The target was the methyltransferase N6AMT1, modelled with this sequence: MEPQDTTIRTPDFHHITAEDLDHVYEPSEDTFLLVDALEKDLQLIRATHPTVCLEVGSGSGVVVTALASALGPRCSYYATDINPRACRITFETGRINGVSINPINTDLTRGVRSMGVDVLIFNPPYVVTPSDEVARGDLEHTWAGGELGREVMDRLFPLVGELLSPKGLFYLVVVKENRPQEVEEVMARQGFSCCTVLARTTGPEKLSVLRFSRDT

The starting design was a 70-residue minibinder: MIRIFTIIKLEPGVVETISVIENEDDPDDVEIIIGQFPTEESARRYAERQIIADIENEPGDVEYEIEVEA

Structure prediction before any mutation:
């Protein structure tokens, strides 16, 4: 048996129209950093023998599709997004890249019970904004993170322990303004260890991808 | 809580779930969650996993139904 490929290709997303981009976040540097982080961790991820993967806030569907292409049909791939247009686009991104993604239109994981998620992914709205911008509209939901850029991601953190399988890995995009050390501490109180998988400075933003897992 | 999954075949390769969640203590508290799946099998598997998870977390407090519409 030959060793598996350790690279992850960026999916084709040419189906996304200019009109779609008025409502759905365009794949950008944070998207590609997250794909690169998953690629760096691909051997670690495969060693957990994952069967269920979930991306919260899938947007264009590029990240979950990239993972699905790399891990193959042994896993079920789910996505959630508060924007129903993002859900349709995510479904289509999977389809044109030859993988099956199962989008669910909801707020974070509301109404979605634990499925023993082995790989959980969240590229949250992390931009610091006034709190009243967090719920303003389709595109604002993609970047508006309120105070410290934390208001949306903080709502997911208490749910992660229930969502993840014992072997599960949680991948999170943050910027410096989010105070990643505080995020690490919040998750440590829930029994998670943290690793910075990749970090990249892109213009004024210092982006990081964090991986959380249980120590035992 | 009452949770009903309706599985609808929209067209070949496109199956929709409609999950209705009702709070027995507050009849105005109704949630509707829509999922999209490539097959009836994948939609049913998702619904069944949700039912199992709810039973494990809240035994005796949950009622379920899965309906399939052509």
């Amino acid at each position: 048996m030959e060793p598996q490929d350790t690279t992850i290709r960026t999916p084709d997303f040419h189906h996304i129209t200019a009109e779609d981009l008025d409502h759905v976040y365009e794949p950008s540097e944070d998207t590609f950093l997250l794909v690169d982080a998953l690629e760096k961790d691909l051997q670690l991820i495969r060693a957990t023998h994952p069967t269920v993967c979930l991306e919260v806030g899938s947007g264009s569907g590029v990240v979950v599709t990239a993972l699905a292409s790399a891990l193959g049909p042994r896993c079920s791939y789910y996505a959630t997004d508060i924007n129903p247009r993002a859900c349709r686009i995510t479904f289509e991104t999977g389809r044109i890249n030859g993988v099956s993604i199962n989008p669910i239109n909801t707020d974070l994981t509301r109404g979605v019970r634990s499925m023993g998620v082995d790989v959980l992914i969240f590229n949250p709205p992390y931009v610091v904004t006034p709190s009243d911008e967090v719920a303003r509209g389709d595109l604002e939901h993609t970047w508006a993170g309120g105070e410290l850029g934390r208001e949306v991601m903080d709502r997911l953190f208490p749910l992660v322990g229930e969502l993840l399988s014992p072997k599960g890995l949680f991948y999170l995009v943050v910027v410096k303004e989010n105070r990643p050390q505080e995020v690490e501490e919040v998750m440590a109180r829930q029994g998670f260890s943290c690793c910075t998988v990749l970090a990249r400075t892109t213009g004024p933003e210092k982006l990081s991808v964090l991986r959380f897992s249980r120590d035992t | 809580m009452i949770r009903i999954f309706t599985i609808i075949k929209l067209e070949p390769g496109v199956v929709e779930t409609i999950s209705v969640i009702e709070n027995e203590d507050d009849p105005d508290d109704v949630e509707i969650i829509i999922g999209q799946f490539p097959t009836e099998e994948s939609a049913r598997r998702y619904a069944e996993r949700q039912i199992i998870a709810d039973i494990e977390n809240e035994p005796g407090d949950v009622e379920y139904e899965i309906e399939v519409e052509a």

The site centred on a target strand spanning N102 to N105, flanked by helical F91 and a loop running from R110 to M115. The binder's third strand paired with this strand through backbone hydrogen bonds, from I34 to target N105 and from Q36 to target P103. On the binder's helix, Y46 lay against target Y78, I104 and M115, while Q50, A53 and D54 gathered around target R113.

All structures and effects on binding described here were derived from computed models of the complex, and none was measured. Each mutant was compared with the parent sequence, meaning the best design at that point.

The first mutant, I34S with Q36L, was predicted to be beneficial. Both strand positions kept their backbone hydrogen bonds. Leucine retained the glutamine's contacts with target F91 and P103 and also reached R88, while binder F37 gained contact with target I104. A nonpolar side chain plausibly suited the aromatic and proline rings better than an amide, although the serine may also have contributed. Both changes were carried forward.

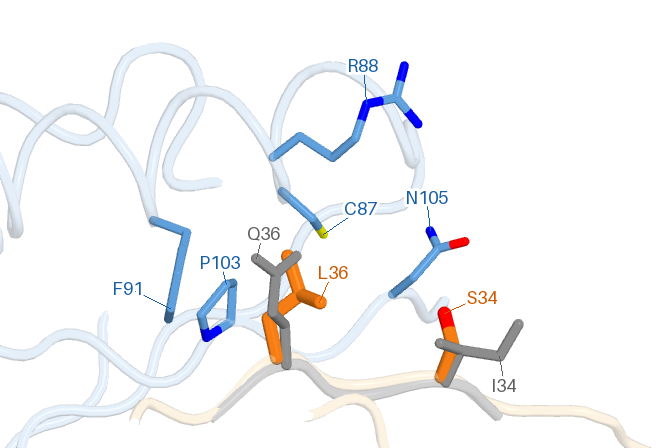
Q36L and I34S near target R88, F91, P103 and N105, with old side chains in gray, new ones in orange and target residues in blue. Each close-up shows one of several predicted models, with close polar atoms joined by dashes; only those that persist from model to model count as bonds in the text.

Combining E31Q with L36G was predicted to be strongly deleterious. In the parent sequence, E31 on the third strand rested against target R110, and L36 covered the patch around target F91. The mutant could not be placed reliably on the target, so its contacts were unknown. Glycine may have both uncovered the patch and loosened the strand.

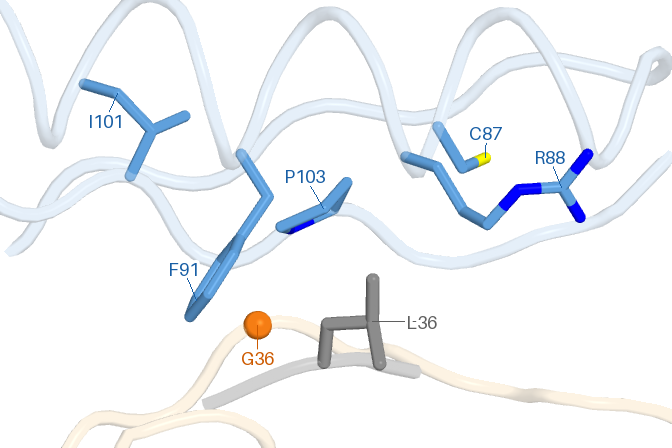
L36G superimposed on the parent pose, beside target R88, F91 and P103.

R3V with F37Y was also predicted to be highly deleterious, and gave no dependable binding pose. R3, on the first strand, had donated a hydrogen bond to the backbone of target G111, and F37 had lain against target N102 and I104. Valine cannot make that side-chain bond, and the tyrosine hydroxyl may have been hard to accommodate.

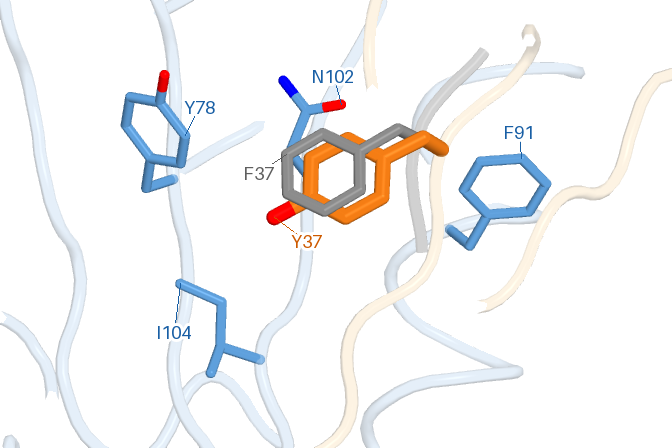
F37Y with target Y78, F91, N102 and I104.

For E31W with F37R, the predicted effect was severely deleterious. No trustworthy pose emerged to show what replaced the contacts with target R110, N102 and I104. Exchanging an aromatic ring for a charge beside nonpolar I104 was one possible cause, and losing the acid near R110 was another.

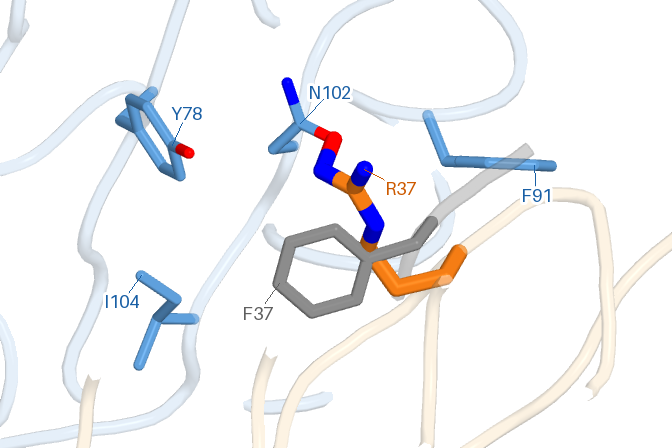
F37R with target Y78, F91, N102 and I104.

The mutant carrying F37W and Q50E was predicted to be deleterious. Tryptophan kept the contacts with target N102 and I104 and reached Y78, but binder Y46 lost its own contact with Y78, suggesting competition for space. On the helix, Q50 had touched target V112 and R113 and bonded to the R113 backbone, whereas glutamate touched G111 and bonded to S114. Either rearrangement could have been responsible.

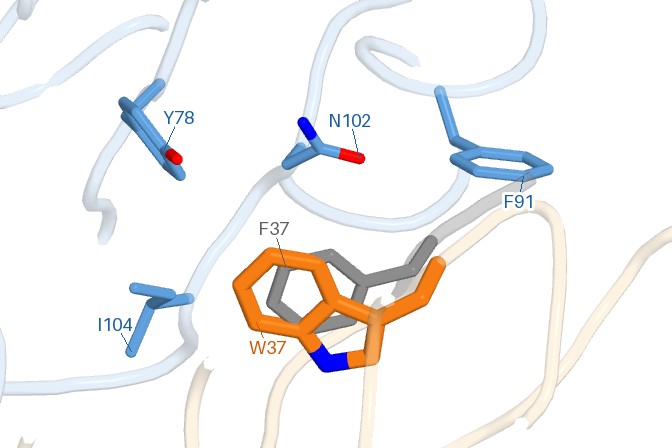
F37W with target Y78, F91, N102 and I104.

Together, V14I and L36I were predicted to be deleterious. Position 14, on the second strand, still met target F91, and I36 kept the leucine's partners while adding target C87. These contacts did not explain the result, although isoleucine's branching close to the backbone may have fitted position 36 less well.

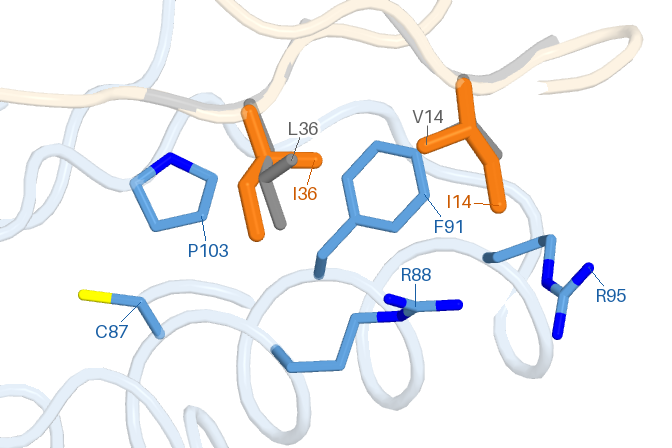
L36I and V14I near target C87, R88, F91, R95 and P103.

Pairing L36E with R49A was predicted to be strongly deleterious, and left the binder's placement uncertain. Glutamate put a charge where leucine had covered target F91 and P103, a probable cost even with target R88 nearby. Alanine removed most of a helix side chain that had leaned on target M115.

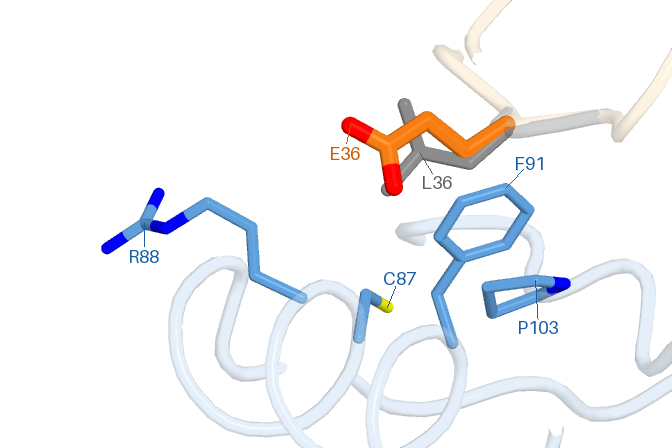
L36E superimposed on the parent pose, beside target R88, F91 and P103.

Two helix changes, A53G and N57R, were predicted to be beneficial. Glycine gave up the alanine's contact with target R113 and only grazed S114. N57 had scarcely reached R113, whereas arginine formed a salt bridge with target E162. This new charge pair may have outweighed the repulsion between R57 and nearby R113, though neither change was tested alone. Both entered the parent sequence.

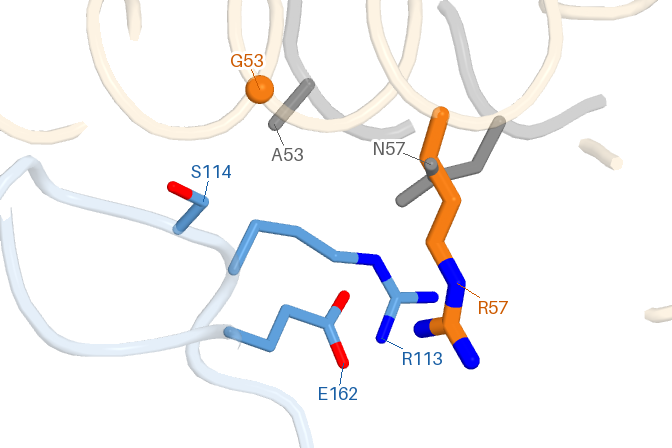
N57R and A53G near target R113, S114 and E162.

L36A with R49Q was predicted to be highly deleterious. Alanine preserved the backbone bond and still touched target F91 and P103, but no longer reached R88. R49 had no stable contact in this parent, and glutamine merely brushed target Y78 and M115. Reduced nonpolar coverage at position 36 therefore seemed the likelier cause.

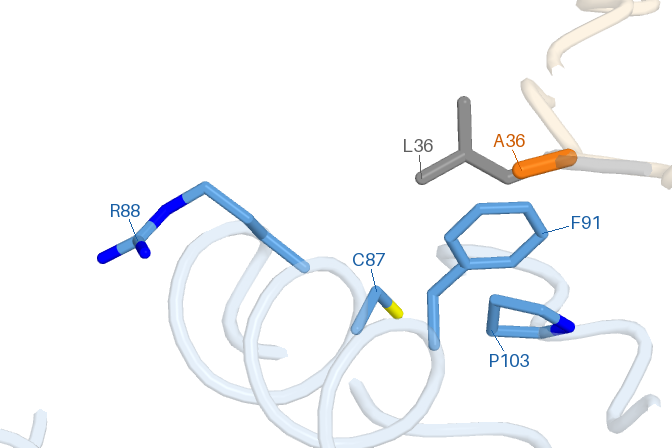
L36A with target C87, R88, F91 and P103.

Restoring two starting residues through L36Q and R57N was predicted to be severely deleterious. Position 36 lost contact with target R88, and position 57 traded its salt bridge with target E162 for a hydrogen bond to S114. Binder E58 regained a salt bridge with target R113, which apparently did not compensate.

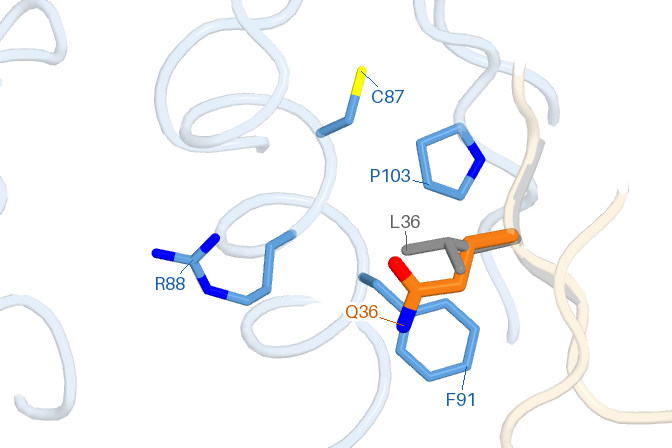
L36Q with target C87, R88, F91 and P103.

The loop changes P38S and E58Y were predicted to be beneficial. Proline had only skimmed target F91, S100 and N102, whereas serine formed a hydrogen bond with S100. Position 58 had no persistent contact before or after. The new bond was thus a plausible, though not isolated, source of the gain, which came despite lost packing against target R110 and R113. Both changes were retained.

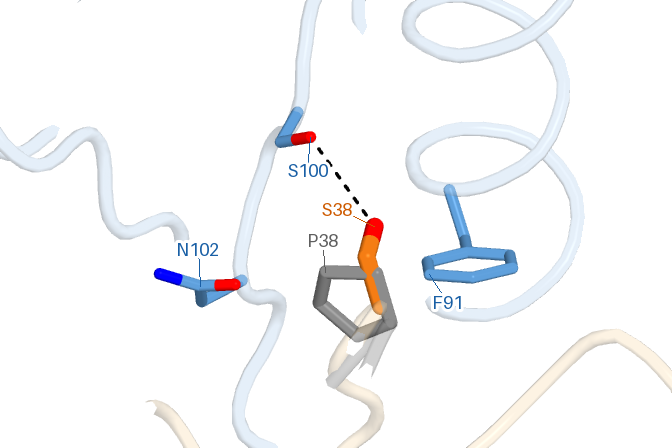
P38S near target F91, S100 and N102.

Y46I combined with G53T was predicted to be strongly deleterious. Tyrosine had spanned target Y78, I104, G111 and M115 and bonded to the G111 backbone. Isoleucine reached only Y78, and T53 made just a glancing contact with target R113. Binder F37 also lost target I104, and binder R49 lost its hydrogen bond to the target M115 backbone. The long, hydroxyl-tipped ring probably linked the target's strand and loop in a way isoleucine could not.

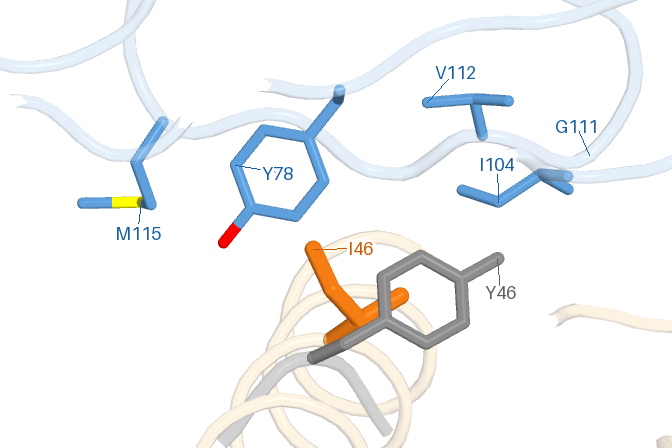
Y46I among target Y78, I104, G111, V112 and M115.

The predicted effect of D61P with E69N was neutral, and the parent sequence was kept. Neither loop position 61 nor position 69 on the fourth strand engaged the target consistently, before or after. The bond from binder R49 to target M115 disappeared without evident cost.

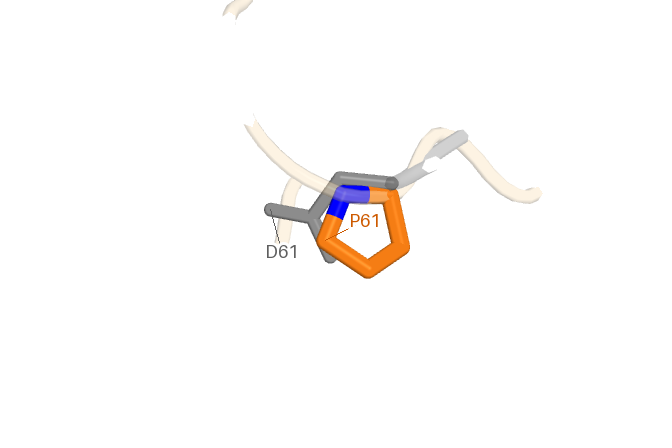
D61P, with no target residue close enough to be drawn.

S34T with L36Q was predicted to be deleterious. Both backbone bonds survived, and this time glutamine touched target R88, F91 and P103 just as leucine had. Binder R49 lost its bond to target M115, but that loss had been tolerated in the preceding mutant. The contacts alone gave no clear explanation, leaving the amide's polarity or the threonine's added bulk as possibilities.

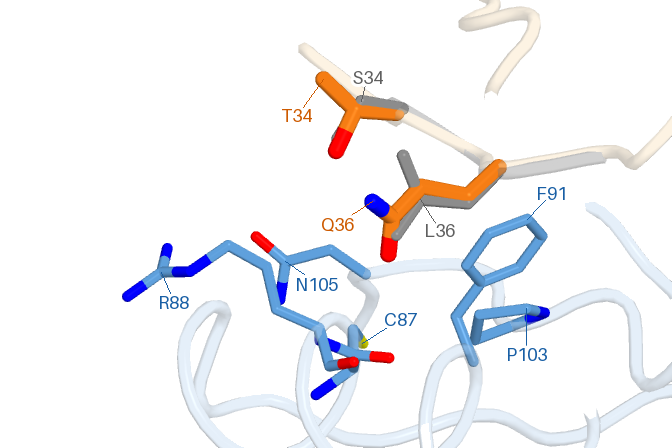
L36Q and S34T near target R88, F91, P103 and N105.

Introducing E24M and D61P was predicted to be neutral, and neither was adopted. Both lay in loops that had no lasting contact with the target in either design. Elsewhere, binder R57 settled against target R113, and R49 again lost its bond to target M115.

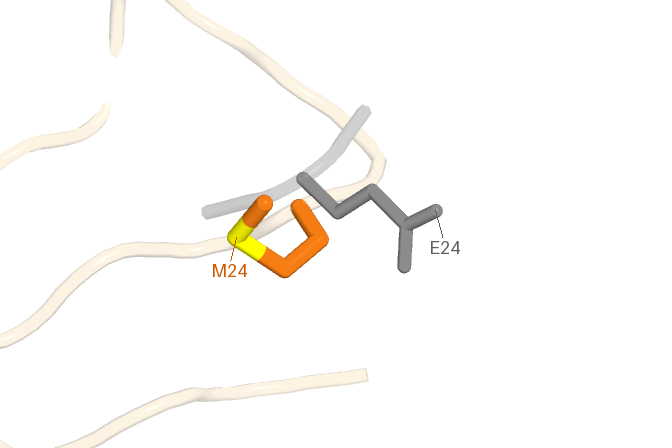
E24M, with no target residue close enough to be drawn.

The mutant bearing L36E and R49L was predicted to be highly deleterious. Glutamate remained against target F91 and P103, but lost contact with R88 and made no salt bridge to it. L49 lacked the arginine's hydrogen bond to target M115 and hardly reached that residue. An unpaired charge on a nonpolar surface was a likely penalty, possibly compounded by the loss at position 49.

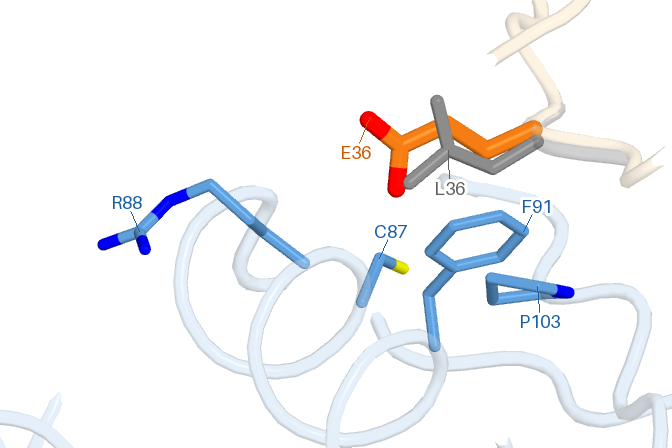
L36E with target C87, R88, F91 and P103.

D61P together with E65S was predicted to be neutral, so the parent sequence stood. Position 65 on the fourth strand, like position 61, made no sustained target contact with either side chain, consistent with the lack of effect.

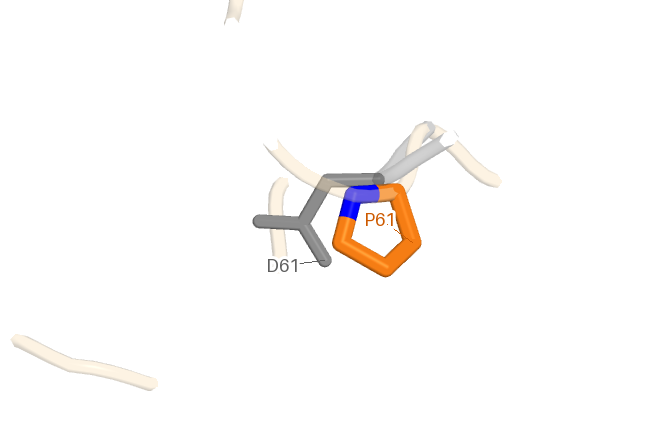
D61P, shown without target residues because none lay nearby.

The best design overall carried I34S, Q36L, P38S, A53G, N57R and E58Y: MIRIFTIIKLEPGVVETISVIENEDDPDDVEIISGLFSTEESARRYAERQIIGDIERYPGDVEYEIEVEA

It was predicted to be a large improvement on the starting design, and its interface was modelled with confidence.

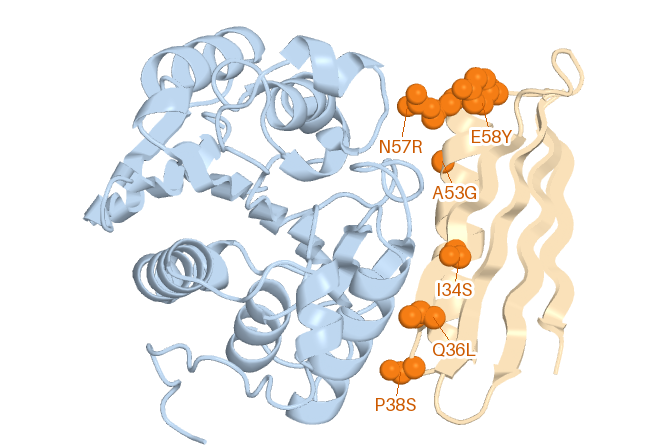
The final complex, with the target in pale blue, the binder in pale orange and side chains that differ from the start as orange spheres.

Because changes always came in pairs, preferences at single positions remained inferences. The predictions favored a binder strand paired with target N105 and P103 through the backbones of positions 34 and 36. They favored leucine at 36 against target R88, F91 and P103, phenylalanine at 37 against target N102 and I104, and tyrosine at 46 reaching from target Y78 and I104 to G111 and M115. Around this core, they favored a small hydrogen-bonding residue at 38 for target S100 and a long, positive side chain at 57 for target E162. The best design also kept V14 against target F91, E31 and I33 at target R110, and R49 at target M115.

The predictions disfavored mutants with small, polar, acidic or beta-branched residues at 36, larger rings or a positive charge at 37, or a shorter aliphatic side chain at 46. The changes tried away from the interface, at 24, 61, 65 and 69, were tolerated but offered no predicted gain in binding.